Mutations in a minibinder against an AHH domain-containing protein

The target was an AHH domain-containing protein from Pseudomonadales.

Target sequence: MIDPLGLCSSKLNNALGGTTGDHLQAHHVIPEQIWKNHTSFFSAIGLGGDMDKKENGVLMPESEAKAKQMGRMFYHCGSHTKYSEGVDFEVSRISTAYSAGTITDSVARDKIAALQNRNRVLLQAPGVPGITPKRLG

Starting binder sequence: QDIDEEIDRIVRRIKAIVAMAANGRISKSTIKKFLDFLQSPEFAKYRKFFPEEYIEYIIEYLKKLL

Folding the sequences together gives this model.
Amino acid sequence: MIDPLGLCSSKLNNALGGTTGDHLQAHHVIPEQIWKNHTSFFSAIGLGGDMDKKENGVLMPESEAKAKQMGRMFYHCGSHTKYSEGVDFEVSRISTAYSAGTITDSVARDKIAALQNRNRVLLQAPGVPGITPKRLG
Amino acid sequence: QDIDEEIDRIVRRIKAIVAMAANGRISKSTIKKFLDFLQSPEFAKYRKFFPEEYIEYIIEYLKKLL
């Protein structure tokens, strides 16, 4: 863990307008570890300070109970290795295209924004009565 | 063909199907057709671009409505 004090989560929470005790957890759409594994790429395309900006965030219910209350399909509590591996694959594909000269920095920025937006849509999916909300894994 | 555009289009389909199902405004025939798509070779080439648990959950959810 490279942020043992949780300072990145606090910055993101503030950017999303979260409040202490609201039972919501600020979630990095592109997880911190994935962002940091790609630091040179994000810097090269002009996003080298943007990990904790609202464009990379979503407020997630922190428990099954809160997800039910909010009508959400997913909640975030603990590690999410499978989610992170999927995001890493998507970022790596864009990074490879940029490094190969197949896309410009402007196009790479657009593709990162699209990646963030579509994952936010999936993470905010509504729940269905009678189906238990799922912990993001 | 831009693969990111195809991924975004699939995300919009998932969102629409889930919303209609949540409102009870979707036929079982439509659910079955979409489940067939999610399990098809056509979708398989895009599956890596989606978190596995999202696809698994959506399949489980839609199956419970049949």

All structures and outcomes described here were predicted computationally, and none has been tested by experiment.

The first trial, Val18Leu in helix 1 of the binder, came out about level with the starting design in the prediction. Both side chains rested against the target's Pro126, so the longer leucine found no new partner. Elsewhere, the binder's Glu53 lost a hydrogen bond to the backbone of target Gly137. The starting design remained the baseline.

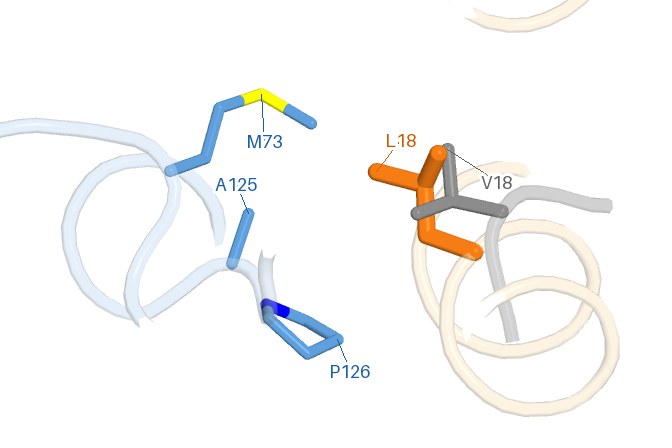
Val18Leu near target Met73, Ala125 and Pro126, with the old side chain in gray, the new one in orange and target residues in blue. Here and below, any dashes link polar atoms that lie close in one sampled model; the text counts only contacts that most of the models share.

Lys15Phe, one turn earlier in the same helix, was predicted to bind better and became the baseline. The lysine had touched only the target's Val121, whereas the phenylalanine also reached Leu122. An aromatic ring probably suited these hydrophobic residues better than a flexible, charged chain, enough to outweigh the loss of a salt bridge between binder Asp8 and target Arg118.

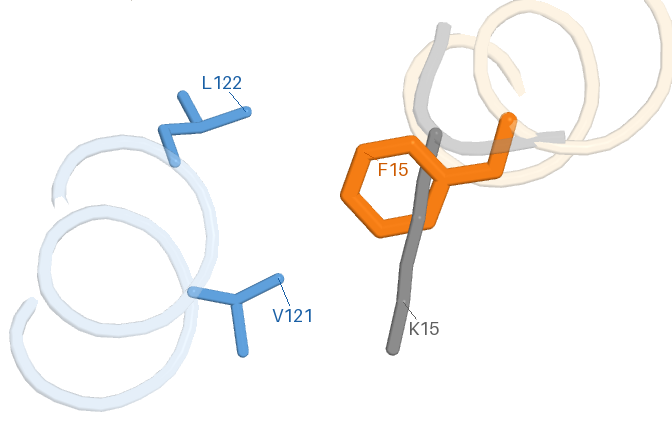
Lys15Phe beside the target's Val121 and Leu122.

In the binder's helix 4, Tyr61Phe made little difference to the prediction and was not kept. Either ring lay against the target's Val128 and Ile131, suggesting that the hydroxyl contributed little. A new hydrogen bond from binder Lys64 to the backbone of target Gly130 brought no evident advantage.

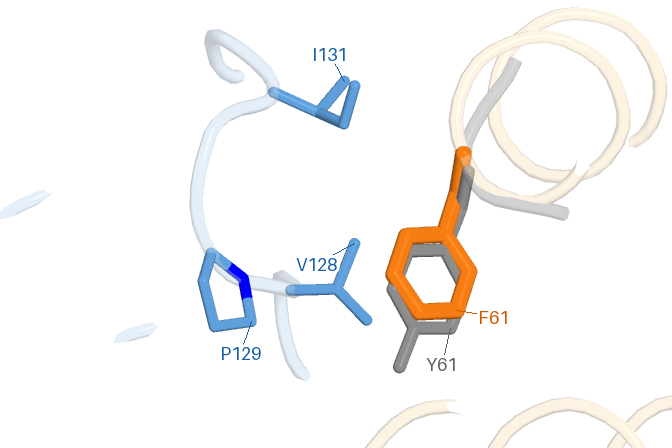
Tyr61Phe with the target's Val128, Pro129 and Ile131.

The same substitution earlier in helix 4, Tyr54Phe, came out ahead in the prediction and was carried forward. The ring kept its contacts with the target's Met73, Phe74 and Leu122, while the binder's Phe15 gained one with target Ala125. Burying a hydroxyl without a hydrogen-bond partner is costly, so removing it may have improved the fit to this nonpolar patch.

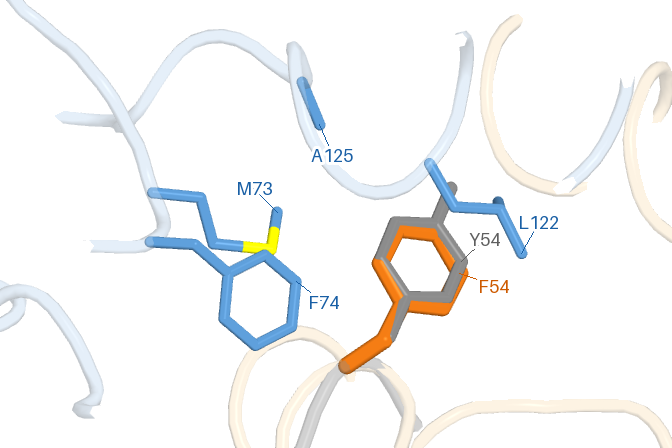
Tyr54Phe among the target's Met73, Phe74, Leu122 and Ala125.

With Asp4Met, near the start of helix 1, the design was predicted to bind far worse, and the mutation was dropped. The aspartate had formed salt bridges with the target's Arg93 and Lys111; methionine instead lay against Ile94, Lys111 and Leu115. Contacts also appeared between binder Ile3 and target Arg93, and between binder Pro51 and target Leu136. The added packing apparently could not replace a negative charge facing this basic part of the target.

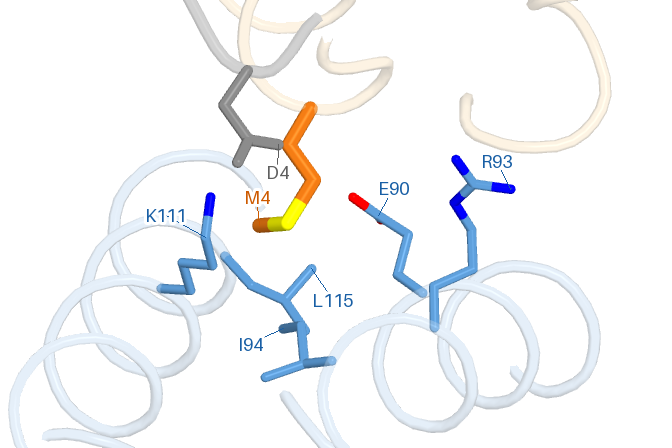
Asp4Met with the target's Glu90, Arg93, Ile94, Lys111 and Leu115.

The next trial combined Lys48Trp and Phe49Gln in helix 3 and fell far behind the baseline in the prediction. Tryptophan kept the lysine's contact with the target's Phe89 and added Gly86 and Glu90. At binder position 49, phenylalanine had covered the target's Phe89, Glu90 and Arg93, but glutamine reached only Glu90, to which it formed a hydrogen bond. Loss of that aromatic packing was a plausible cause, although the bulky tryptophan could also have contributed. Neither mutation was kept.

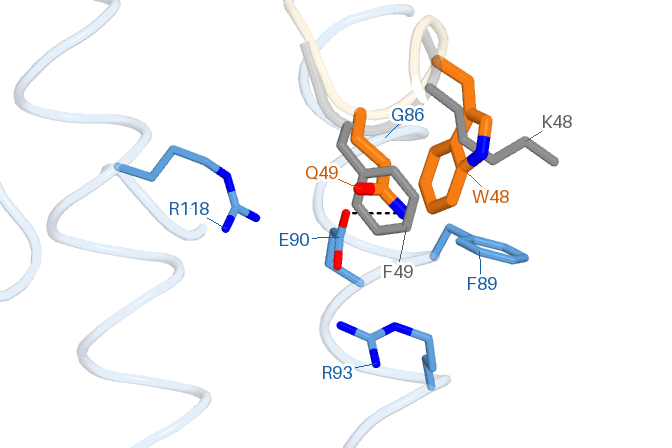
Lys48Trp and Phe49Gln with the target's Gly86, Phe89, Glu90, Arg93 and Arg118.

Lys48Arg left predicted binding essentially unchanged, and the baseline stood. Arginine preserved the positive charge and leaned on the target's Phe89 as lysine had, without adding a contact.

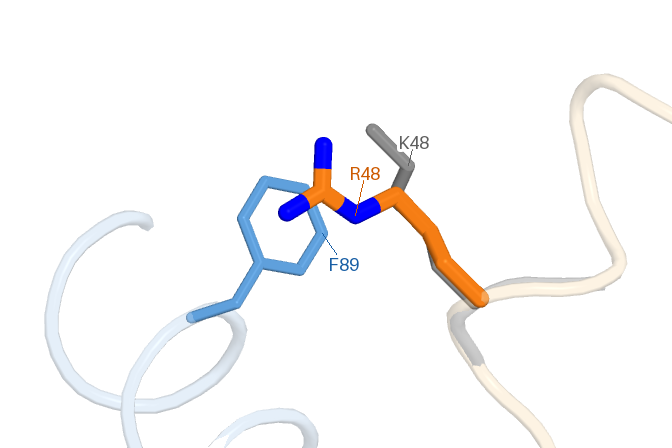
Lys48Arg next to the target's Phe89.

Pairing Val11Lys in helix 1 with the reversion Phe54Tyr gave a design predicted to bind far worse, which was discarded. Valine had contacted the target's Arg118 and Leu122; lysine kept both and added Val121. Tyrosine retained the phenylalanine's partners, but binder Phe15 lost its contact with target Ala125, while binder Asp2 gained a salt bridge with target Lys111. Restoring the hydroxyl undid an earlier gain, and a positive charge beside an arginine and hydrophobic side chains was probably also unfavorable. The trial did not separate these effects.

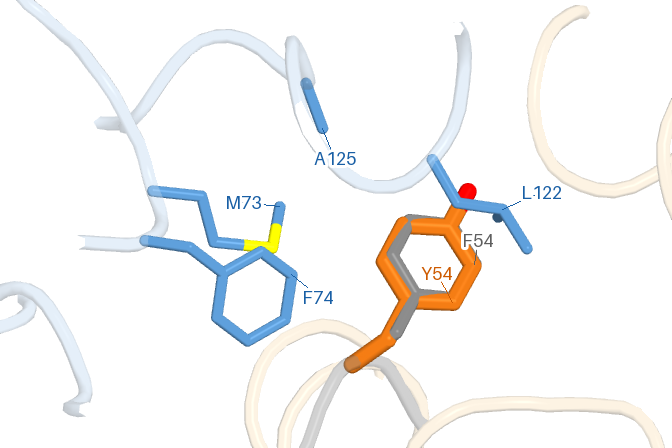
Phe54Tyr with the target's Met73, Phe74, Leu122 and Ala125.

Pro51Arg, in the loop between binder helices 3 and 4, came out far behind in the prediction and was not adopted. Arginine kept the proline's contact with the target's Tyr83 and added Leu136, so the contacts did not explain the result. The rigid proline may have held the loop in shape, or the site may have been ill suited to a long, charged side chain.

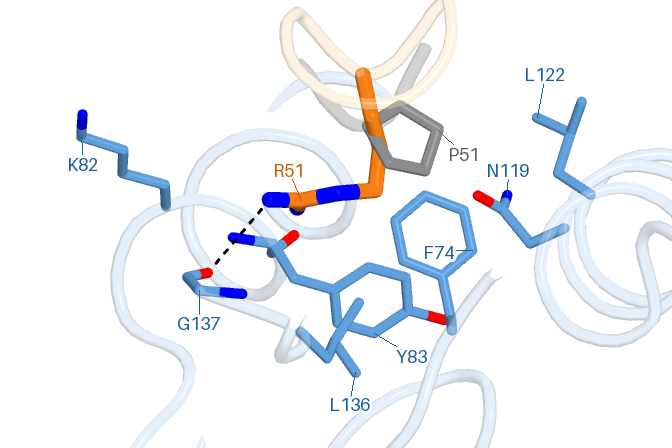
Pro51Arg amid target residues including Phe74, Lys82, Tyr83, Leu122 and Leu136.

Back in helix 1, Phe15His was predicted to bind much worse, so phenylalanine stayed. It had spanned the target's Val121, Leu122 and Ala125, whereas histidine touched only Val121. The binder also shifted on the target, bringing its Asp4 close to the like-charged target Glu90. Binder Glu53 separated from target Phe74 and Lys134, and binder Phe54 from target Met73, although binder Val11 and Val18 picked up contacts. Together with the lysine result, this suggested that position 15 needed a large nonpolar surface, which a smaller, more polar ring could not supply.

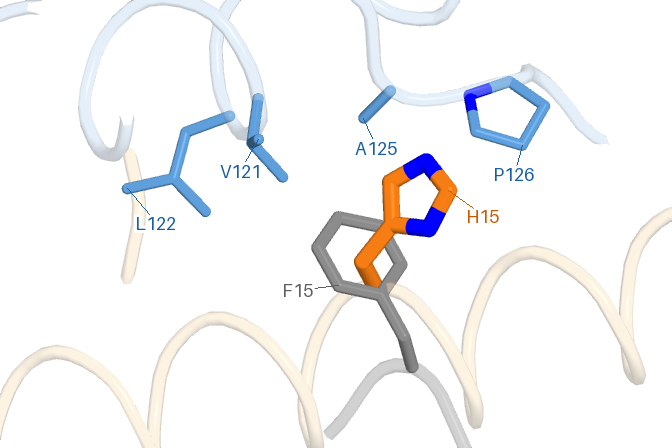
Phe15His with the target's Val121, Leu122, Ala125 and Pro126.

Val18Ala and Lys48Pro, made together, finished roughly even with the baseline in the prediction and were not retained. The valine had only grazed the target's Val128, and alanine made no lasting contact. Proline met the target's Phe89 just as lysine had. Neither the valine nor the lysine's charge therefore appeared essential.

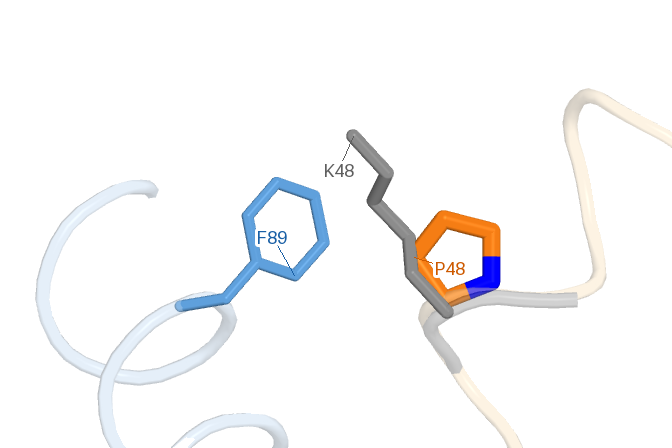
Lys48Pro beside the target's Phe89.

Tyr61Phe was then repeated on the baseline containing Phe54, and again the prediction hardly moved. Contacts with the target's Val128 and Ile131 persisted without the hydroxyl, consistent with the ring doing the work. Tyrosine was left in place.

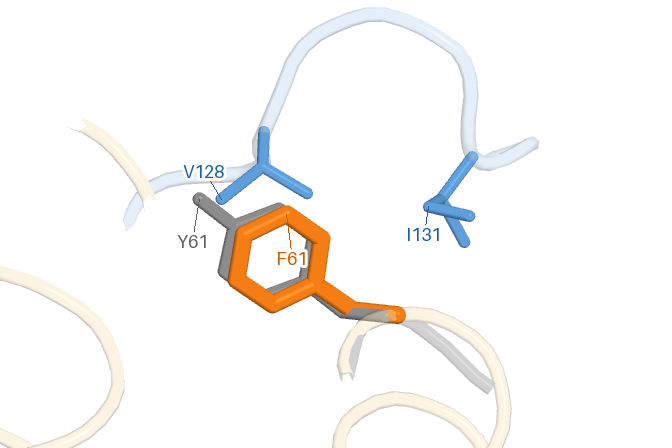
Tyr61Phe alongside the target's Val128 and Ile131.

A trial joining Leu35Ala in helix 2 with Tyr57Ala in helix 4 came out ahead in the prediction, and both entered the baseline. Binder position 35 had no stable contact with the target before or after. Tyr57 had touched the target's Met73, Gly127, Val128, Ile131 and Lys134 and formed a hydrogen bond to the Val128 backbone; alanine kept only Met73. However, binder Pro51 now reached target Leu122, binder Phe54 reached target Ala125, and binder Tyr61 reached target Pro129. Removing the large ring may have let its neighbors settle closer, but an indirect effect of Leu35Ala on the binder's fold could not be excluded.

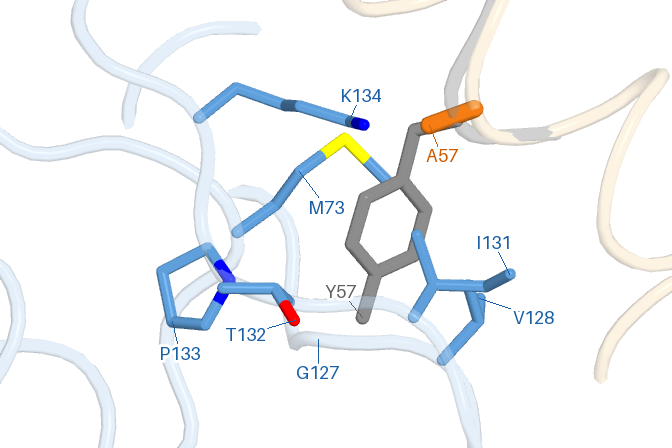
Tyr57Ala with target residues including Met73, Gly127, Val128, Ile131 and Lys134.

Ile3Leu in helix 1 and Glu53Gly in helix 4 together produced no clear change in predicted binding, and neither was kept. Leucine lost the isoleucine's marginal contact with the target's Arg93. The glutamate had lain against the target's Phe74 and Lys134 and formed a hydrogen bond to the Gly137 backbone, whereas glycine merely brushed Lys134. A salt bridge from binder Glu60 to target Lys134 also disappeared, while that from binder Asp8 to target Arg118 returned. The lost contacts were perhaps worth little, or were offset by this gain.

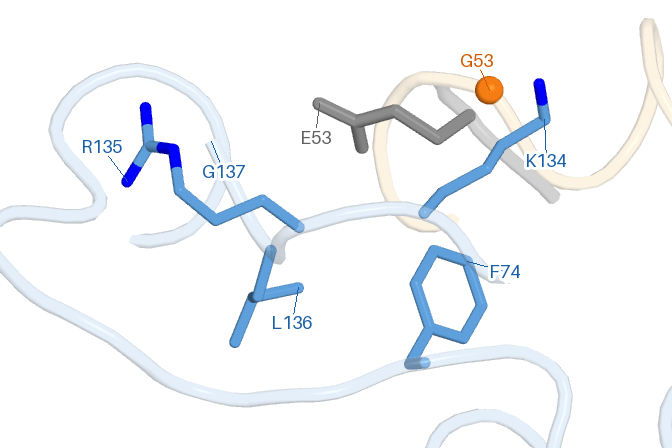
Glu53Gly with the target's Phe74, Lys134, Arg135, Leu136 and Gly137.

When Lys48Arg was tried on the updated baseline, it was predicted to bind about equally well and was set aside. The target's Phe89 remained the only partner of either side chain. A salt bridge appeared between binder Glu53 and target Lys82, without apparent benefit.

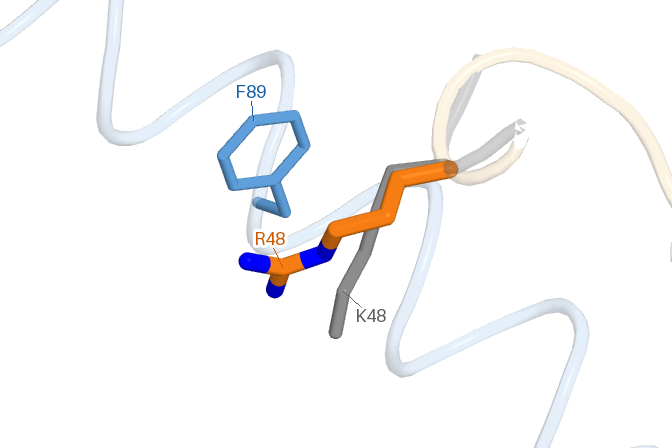
Lys48Arg and the target's Phe89.

Asp4Met was also revisited; it came out behind in the prediction and was rejected. In this baseline the aspartate formed a salt bridge only with the target's Lys111, which methionine exchanged for packing against Lys111 and Leu115. The penalty was smaller than before, possibly because no bridge to target Arg93 was at stake, but it again pointed to a preference for an acidic residue.

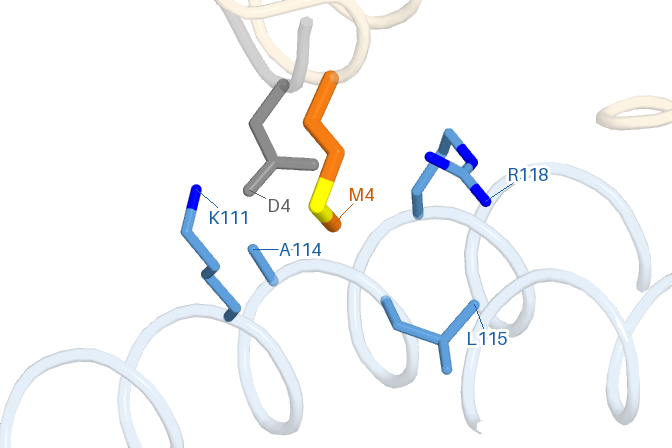
Asp4Met near the target's Lys111, Ala114, Leu115 and Arg118.

At the binder's N-terminus, Gln1Asp was on a par with the baseline in the prediction and was not carried forward. Glutamine had made no persistent contact, whereas aspartate formed a salt bridge with the target's Arg93, and binder Glu53 paired with target Lys82. Salt bridges at mobile, exposed sites often add little, which may have applied here.

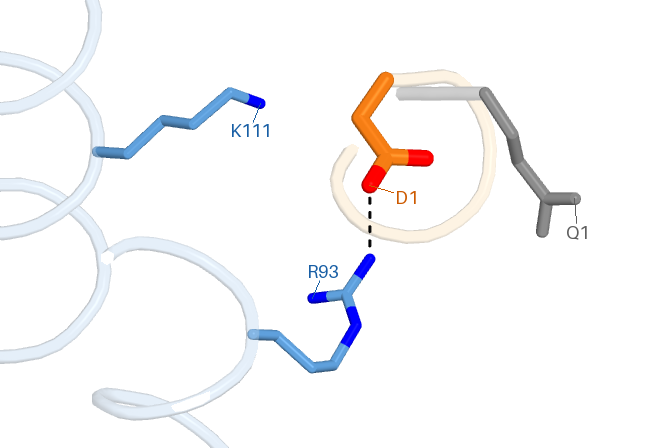
Gln1Asp with the target's Arg93 and Lys111.

The best design overall carried Lys15Phe, Leu35Ala, Tyr54Phe and Tyr57Ala. It was predicted to bind far better than the starting design, and its interface was modelled with confidence.

Final binder sequence: QDIDEEIDRIVRRIFAIVAMAANGRISKSTIKKFADFLQSPEFAKYRKFFPEEFIEAIIEYLKKLL

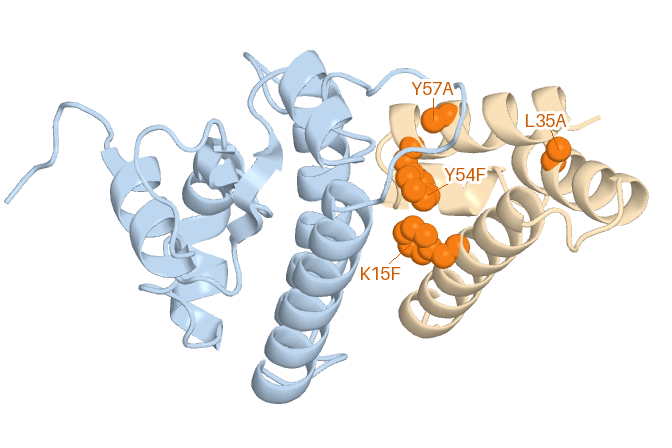
The whole final complex, with the target in pale blue, the binder in pale orange and the side chains that differ from the start as orange spheres.

Overall, the predictions favored a hydrophobic center, with binder Phe15 on the target's Val121, Leu122 and Ala125, and binder Phe54 on the target's Met73, Phe74, Leu122 and Ala125. Around it, they favored an acidic residue at binder position 4, facing target Lys111, and proline at binder position 51. Paired mutations gave less direct support for binder Val11 against target Arg118 and Leu122, for binder Phe49 against target Phe89, Glu90 and Arg93, and for small alanines at binder positions 35 and 57. Binder position 61 accepted tyrosine or phenylalanine, and positions 18 and 48 tolerated several side chains. The changes to avoid, according to the predictions, were more polar side chains at positions 15 and 54, arginine at 51, and trading the charge at position 4 for hydrophobic packing.